Q: The target is phosphoribosylglycinamide formyltransferase 1 from Robinsoniella, possibly one domain of it: MNKMNICYKEIIVVGTTQLAGQCLSFVREMNKDISVYFWDTGEKASDIVQESFRKDNISYTTKSKKEIMDELRNWGTKTLVFSIMNPYLFPAAVVDNSNLNIINLHHALLPRHRGRNGEAWAVYEGDQAAGITWHRVTPGVDDGDIVIQKQTPVTEDMTSIKLLRLQNRLAYEGFTEVLVDLLTDKAEYQKQIIPGDSKINLNKNVPGGGYLDLQWTGEQISRFLRTMDYGVLKTLGTPKVEFEGKTYAWKKYKIERESTRQDSVVMQDDCLHIDKDGYSISLKKIFETEKGSK

The starting minibinder is: SNAETVEIVEKTLNEERAVNLVRNIIEALEIGKEIELRMDGNTLYLRDISDPDAKLYIYKLPDEVAEFVRELMAE

Modelled complex:
């Protein structure tokens, strides 16, 4: 019988969502003896997620930022910590705790798109590839050594919600591929080389400021619409456009490519039609709204 | 056989809670979790089919969220 030389007594996931829960279920399938905890930083997990935790003997607790950082600062056992959709930065006192190896999931191909909403910025900037990175945590932002990256092409019809969905699948795949190496201290890390002009996107940074600019090229308008598209999640708020002195929002949009129509912008009925650079774009169920609303 | 039935939990969800549920459903589907997902109008039926003892969750959803779930299932 082969025995793994597991170097950690405990696993803690700090974060939120079904992805965090499913990663812990995978740990439990692989090893029944290691202690497993989910510290939820966000909205209380849905009923079906909580039901699975009870079945899998996963300790589930909702914790504040202060509780998390105070407990981790003083944590006394060798513990592997996964940060998954966790809004909090770890202070130096936590990162410097030698009992902890802290691994974060980031929804971008680091060193690109550090900070918030990496999937949106990948679509907005017209990247050809996007993906996820599992990396070691430092007191800085998304700058630690890389454990694994998984990538996917960014297609011409990619939206932020579609990319986020693909990234969640890739994140789970990456987790299952590296877990044993992490638990046995055999993981290989790649140091990041961060370009000097690299930027960190903050929560307040919204592509285009949330406004469609009618002066953009057809391609730029397409990318903006697809970037702001999180379906019902509305992560970046509701996109807007100014037309003839008024501010509008819309319920649906459609993008068609390889159009032969001449460039124009026309409001007809409850639809704003934008033809530009071979793109034919419709903003449907359009309605007047106030400036600056999300 | 006997009088035992699957345990049923019914809830009417406001928009915030419904969006959170949808986020969890999207993630579950993308990572291949075995769930039963069925819509009847704005009512969502949800169950973990990998677990014979799983509860059946019945959620009444706001209109916009229900429409999104129906579109998601048509994929």
């Amino acid at each position: 019988m082969n025995k793994m030389n597991i170097c950690y007594k405990e696993i803690i996931v700090v974060g939120t969502t079904q992805l965090a829960g499913q990663c812990l279920s995978f740990v439990r399938e692989m090893n029944k003896d290691i202690s497993v905890y989910f510290w939820d930083t966000g909205e209380k997990a849905s009923d079906i997620v909580q039901e699975s935790f009870r079945k899998d003997n996963i300790s589930y607790t909702t914790k504040s930022k202060k509780e998390i950082m105070d407990e981790l600062r003083n944590w006394g056992t060798k513990t592997l910590v996964f940060s998954i959709m966790n809004p909090y930065l770890f202070p130096a006192a936590v990162v410097d705790n030698s009992n902890l190896n802290i691994i974060n999931l980031h929804h971008a191909l680091l060193p690109r798109h550090r900070g918030r909403n990496g999937e949106a910025w990948a679509v907005y900037e017209g990247d050809q590839a996007a993906g996820i990175t599992w990396h070691r945590v430092t007191p800085g932002v998304d700058d630690g050594d890389i454990v694994i990256q998984k990538q996917t092409p960014v297609t011409e019809d990619m939206t932020s919600i579609k990319l986020l969905r693909l990234q969640n699948r890739l994140a789970y795949e990456g987790f299952t591929e590296v877990l044993v190496d992490l638990l046995t201290d055999k993981a290989e890390y790649q140091k990041q080389i961060i370009p000097g002009d690299s930027k960190i996107n903050l929560n307040k940074n919204v592509p285009g400021g949330g406004y469609l600019d009618l002066q953009w090229t057809g391609e730029q308008i397409s990318r903006f619409l697809r970037t702001m598209d999180y379906g019902v999640l509305k992560t970046l708020g509701t996109p807007k456009v100014e037309f003839e002195g008024k501010t509008y929002a819309w319920k649906k949009y459609k993008i068609e490519r390889e159009s032969t129509r001449q460039d124009s912008v026309v409001m007809q009925d409850d639809c704003l039609h934008i033809d530009k650079d071979g793109y034919s774009i419709s903003l449907k169920k359009i309605f007047e709204t106030e400036k600056g609303s999300k | 056989s006997n009088a035992e039935t699957v345990e049923i939990v019914e809830k009417t969800l406001n928009e915030e809670r419904a969006v959170n549920l949808v986020r969890n459903i999207i993630e579950a589907l993308e990572i291949g979790k075995e769930i039963e997902l069925r819509m009847d109008g704005n009512t969502l039926y949800l169950r973990d089919i990998s677990d014979p003892d799983a509860k059946l969750y019945i959620y009444k959803l706001p209109d916009e969220v229900a429409e999104f779930v129906r579109e998601l299932m048509a994929e």

A: All structures and shifts in binding described here are computed predictions, unconfirmed by measurement.

Q: What does the replacement D51Q do?

A: Binder Asp51, in a loop, forms a salt bridge with target Lys55 but lies near the like-charged target Glu51. Predicted binding is about unchanged, so the start remains the running best. Gln51 hydrogen-bonds to that lysine, and relief from repulsion may offset the lost charge pair.

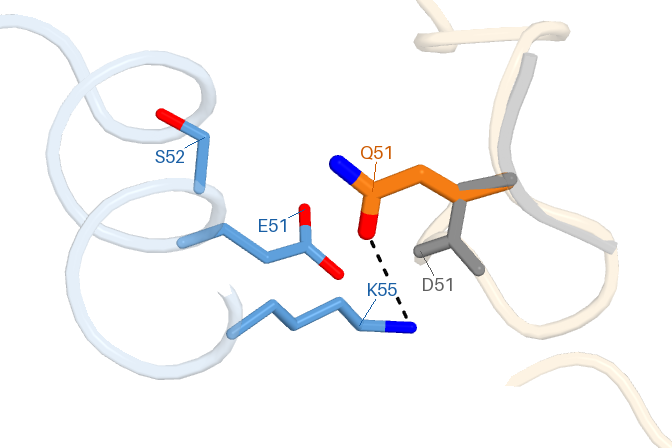
D51Q is shown with the old side chain gray, the new one orange, and target Glu51 and Lys55 blue. These views use one predicted model apiece and draw its polar contacts as dashes; the discussion ignores those that don't recur across predictions.

Q: What about R23K?

A: Arg23, on the binder's first helix, pairs with target Glu43 and rests against target Leu233. The predicted loss is large. No reliable bound arrangement emerges; since lysine keeps the charge, arginine's reach or shape may matter.

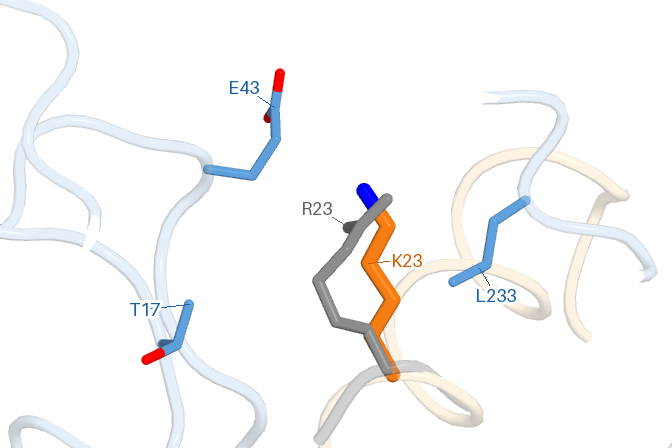
R23K is shown with target Glu43 and Leu233.

Q: And E75N?

A: The binder's terminal Glu75 forms a salt bridge with target Arg165. This candidate suffers a large predicted loss. Its placement is uncertain, but a neutral amide would give up that charge pairing.

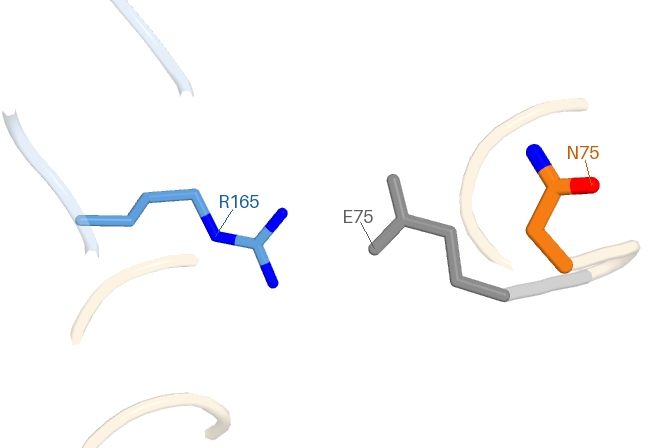
E75N is shown with target Arg165.

Q: How do I26V and A54F fare together?

A: Binder Ile26, on the first helix, leans on target Arg165, while the binder's loop residue Ala54 grazes target Glu51. Together they bring a large predicted loss, with no dependable complex. Reduced packing or added bulk could be responsible.

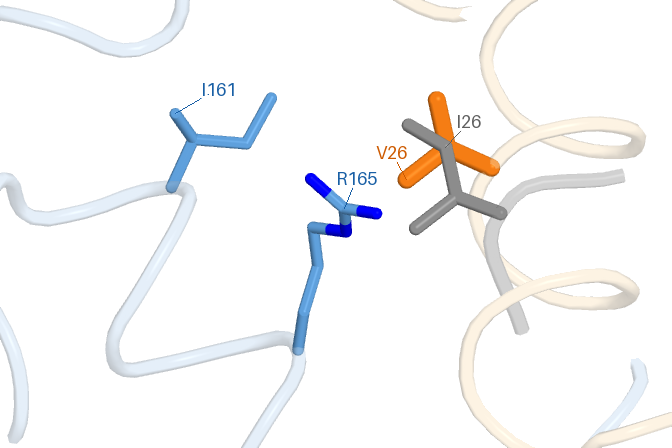
I26V is shown with target Ile161 and Arg165.

Q: What happens with E27N?

A: Binder Glu27, on the first helix, hydrogen-bonds to the target's Thr17 and the backbone of its Gln18 and Leu19. A large loss is predicted. Asn27 still touches Gln18 and Leu19 but bonds to target Asn168 instead, suggesting it is too short for the original network.

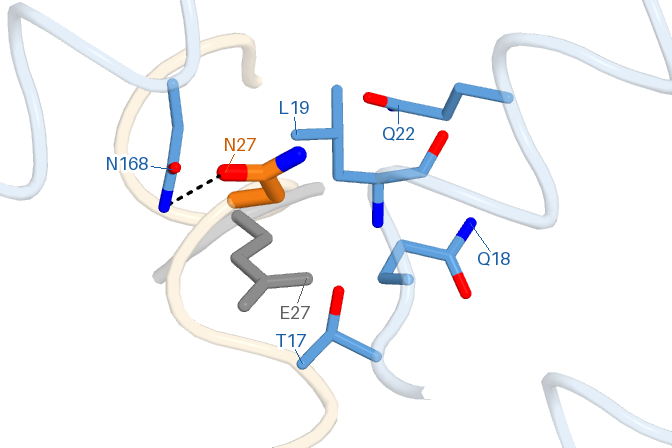
E27N is shown with target Thr17, Gln18, Leu19 and Asn168.

Q: And E27Q?

A: This replaces the same glutamate, bonded to target Thr17, Gln18 and Leu19. It gives a predicted gain and becomes the running best. Gln27 keeps those hydrogen bonds and also touches target Asn168, while binder Lys33 settles against target Gln18. The site apparently needs glutamate's length but not its charge.

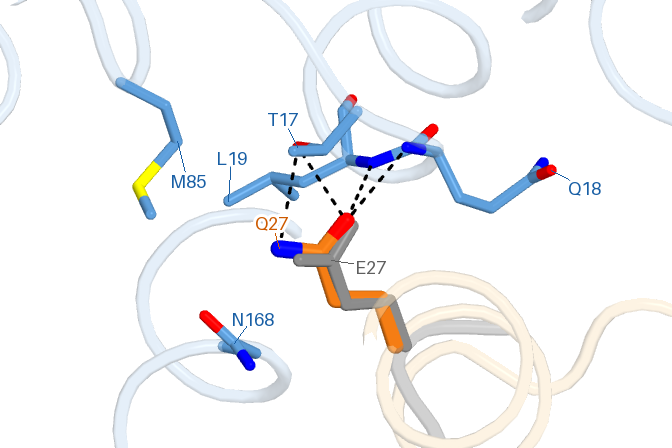
E27Q is shown with target Thr17, Gln18, Leu19 and Asn168.

Q: With E27Q carried forward, what do N24L and E30K do?

A: On the binder's first helix, Asn24 contacts target Thr17, Gln18 and Ser46, bonding to the Gln18 backbone, and Glu30 pairs with target Arg165 and Arg169. The result is a large predicted loss, without a trustworthy placement. Leucine's side chain cannot hydrogen-bond, and lysine would face positive charges; either could hurt.

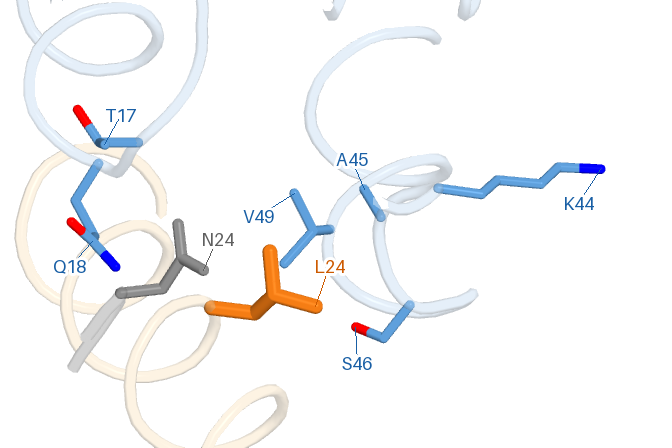
N24L is shown with target Thr17, Gln18 and Ser46.

Q: What about R23H with E75Q?

A: In the running best, binder Arg23 rests on target Leu233, and binder Glu75 pairs with target Arg165. This candidate shows a large predicted loss, and its contacts are unresolved. Both positions were sensitive individually, so both replacements may contribute.

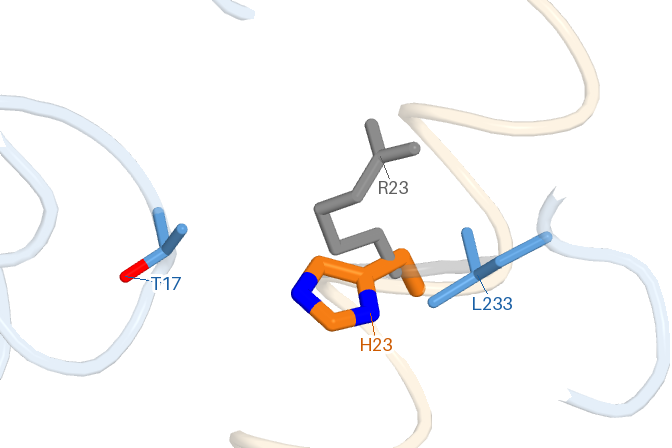
R23H is shown with target Thr17 and Leu233.

Q: What does A54R do?

A: Binder Ala54 only brushes target Glu51. The predicted loss is large, and no clear binding mode emerges. So slight a contact does not explain this, though the loop may tolerate bulk poorly.

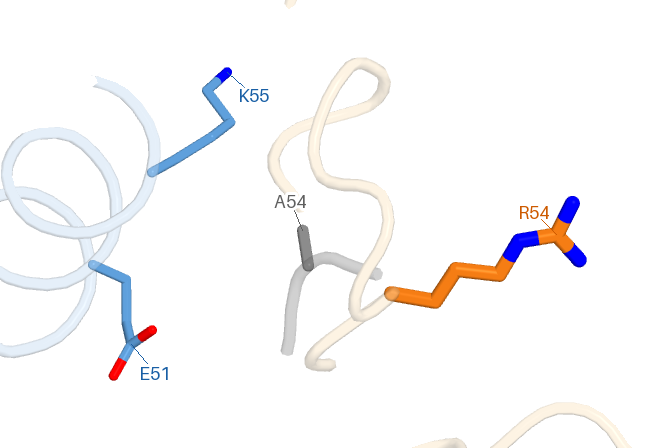
A54R is shown with target Glu51 and Lys55.

Q: How about E30Q and D51N?

A: Binder Glu30 pairs with target Arg165 and Arg169, while binder Asp51 touches target Lys55 near target Glu51. Neutralizing both yields a large predicted loss. The amides still touch Arg165 and Lys55 respectively, but position 30's salt bridges disappear. That seems the likelier cause, since D51Q was tolerated, although neither replacement is isolated.

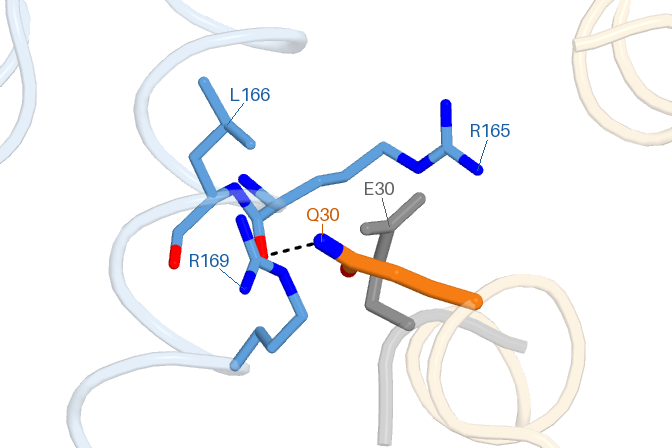
E30Q is shown with target Arg165 and Arg169.

Q: And I31L with L72M?

A: Binder Ile31, on the first helix, nestles against target Leu19, Gln22 and Tyr172; binder Leu72, on the second, scarcely reaches target Arg165. A large predicted loss follows. With no reliable complex, poor shape matching is only a guess, and it could involve either position.

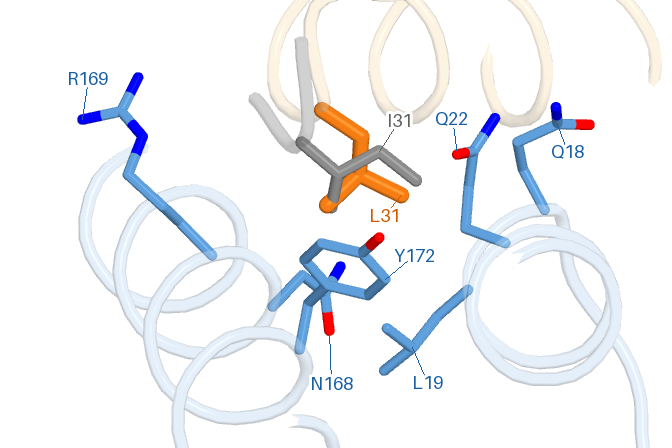
I31L is shown with target Leu19, Gln22 and Tyr172.

Q: What does I31M do alone?

A: It replaces that same isoleucine against target Leu19, Gln22 and Tyr172. Here too the predicted loss is large. Methionine's contacts are uncertain, but this patch may prefer isoleucine's compact, branched shape over other hydrophobic side chains.

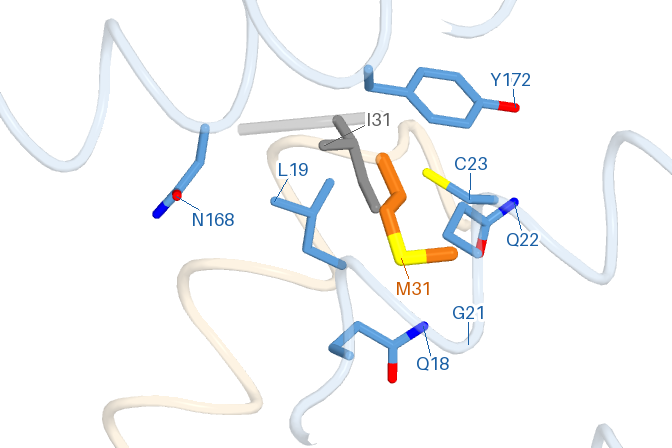
I31M is overlaid on the earlier design's pose, with target Leu19, Gln22 and Tyr172.

Q: What about E30D and L46E?

A: Binder Glu30 pairs with target Arg165 and Arg169, and binder Leu46, on the third strand, lies against target Ile48. The pair earns a predicted gain and joins E27Q in the running best.

Asp30 keeps the Arg165 salt bridge, gives up Arg169 and hydrogen-bonds to target Asn168. Glu46 still touches Ile48, and binder Asn20 and Asn24 gain contacts with target Lys44. The shorter acid may seat the helix better, but neither replacement can be credited alone.

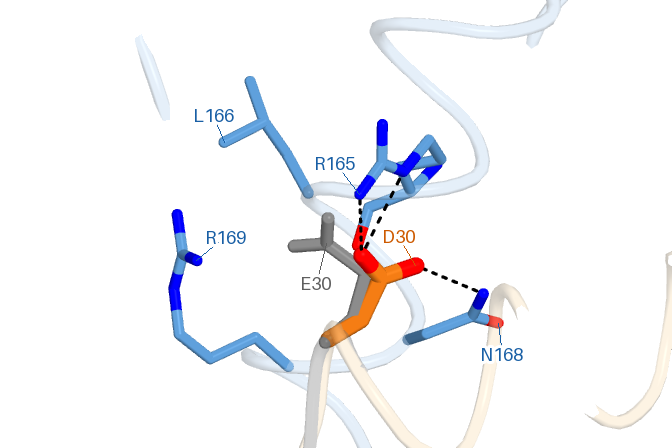
E30D is shown with target Arg165, Asn168 and Arg169.

Q: How do K33R and E75M fare?

A: The binder's loop residue Lys33 touches target Gln18, and its Glu75 pairs with target Arg165. The prediction is a large loss. Arg33 now pairs with target Glu29, Met75 lies against target Lys162, and binder Asn20 leaves target Lys44. The new contacts apparently fail to make up for the old, consistent with the earlier sensitivity at position 75.

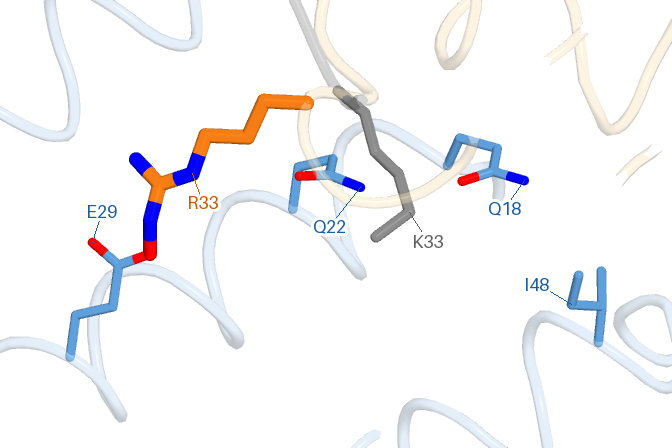
K33R is shown with target Gln18 and Glu29.

Q: And D30Y with K33T?

A: Binder Asp30 engages target Arg165 and Asn168, while binder Lys33 rests on target Gln18. This candidate takes a large predicted loss. Tyr30 touches Arg165 without the salt bridge or the Asn168 hydrogen bond, and Thr33 makes no lasting target contact. Either change could account for it.

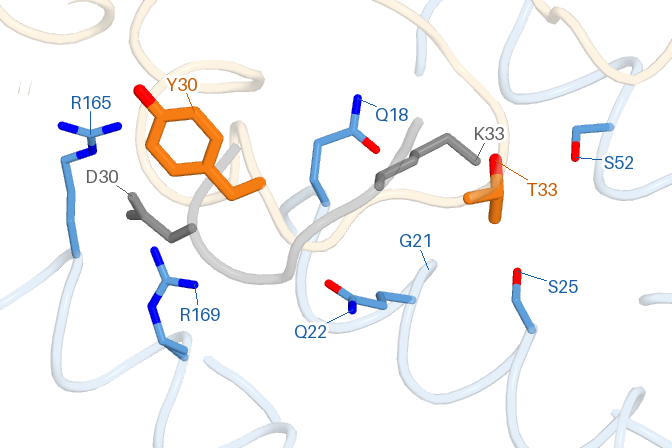
D30Y and K33T are shown with target Gln18, Arg165 and Arg169.

Q: What does Q27R do?

A: Binder Gln27 hydrogen-bonds to the target's Thr17 and the backbone of its Gln18 and Leu19. A large loss is predicted, with no convincing bound arrangement. Arginine is probably too long, and its side chain cannot accept hydrogen bonds as glutamine's can.

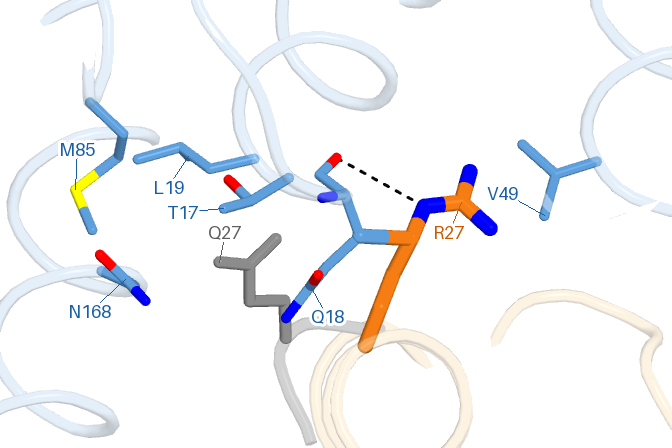
Q27R is shown with target Thr17, Gln18 and Leu19.

Q: Which design is best overall?

A: The one carrying E27Q, E30D and L46E, with a large predicted gain over the start and a confidently modelled interface: SNAETVEIVEKTLNEERAVNLVRNIIQALDIGKEIELRMDGNTLYERDISDPDAKLYIYKLPDEVAEFVRELMAE

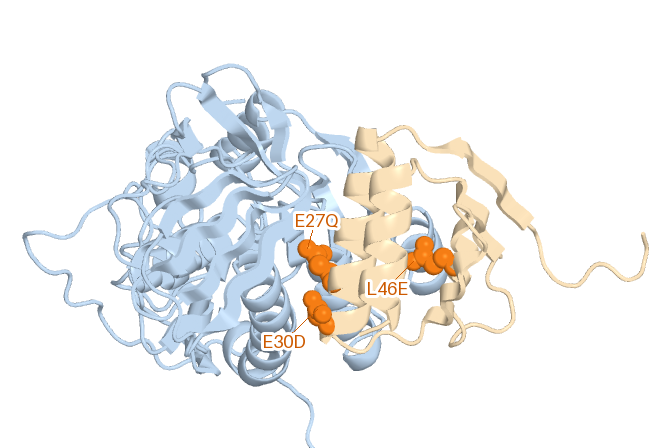
The final complex shows the target in pale blue, the binder in pale orange, and side chains changed by E27Q, E30D and L46E as orange spheres.

Q: What does this target want from a binder?

A: The predictions favor an interface carried by the binder's first helix. Position 27 suits glutamine, which reaches target Thr17 and the neighboring backbone. Position 30 appears to want an acid facing target Arg165, with aspartate doing best when accompanied by binder Glu46. The binder also does best keeping Arg23 against target Leu233, Ile31 against target Gln22 and Tyr172, and its terminal Glu75 paired with target Arg165.

Binder Asn24 and Ile26 look worth keeping, though that evidence comes from paired replacements. The binder's aromatic Tyr57, Tyr59 and Phe68 also make modelled contacts, but no candidate varies them. Binder position 51 tolerates glutamine.

On the binder, the predictions disfavor a shorter or longer side chain at 27, removing the acids at 30 or 75, and bulk at 54. Even conservative replacements such as R23K and I31M carry large predicted losses.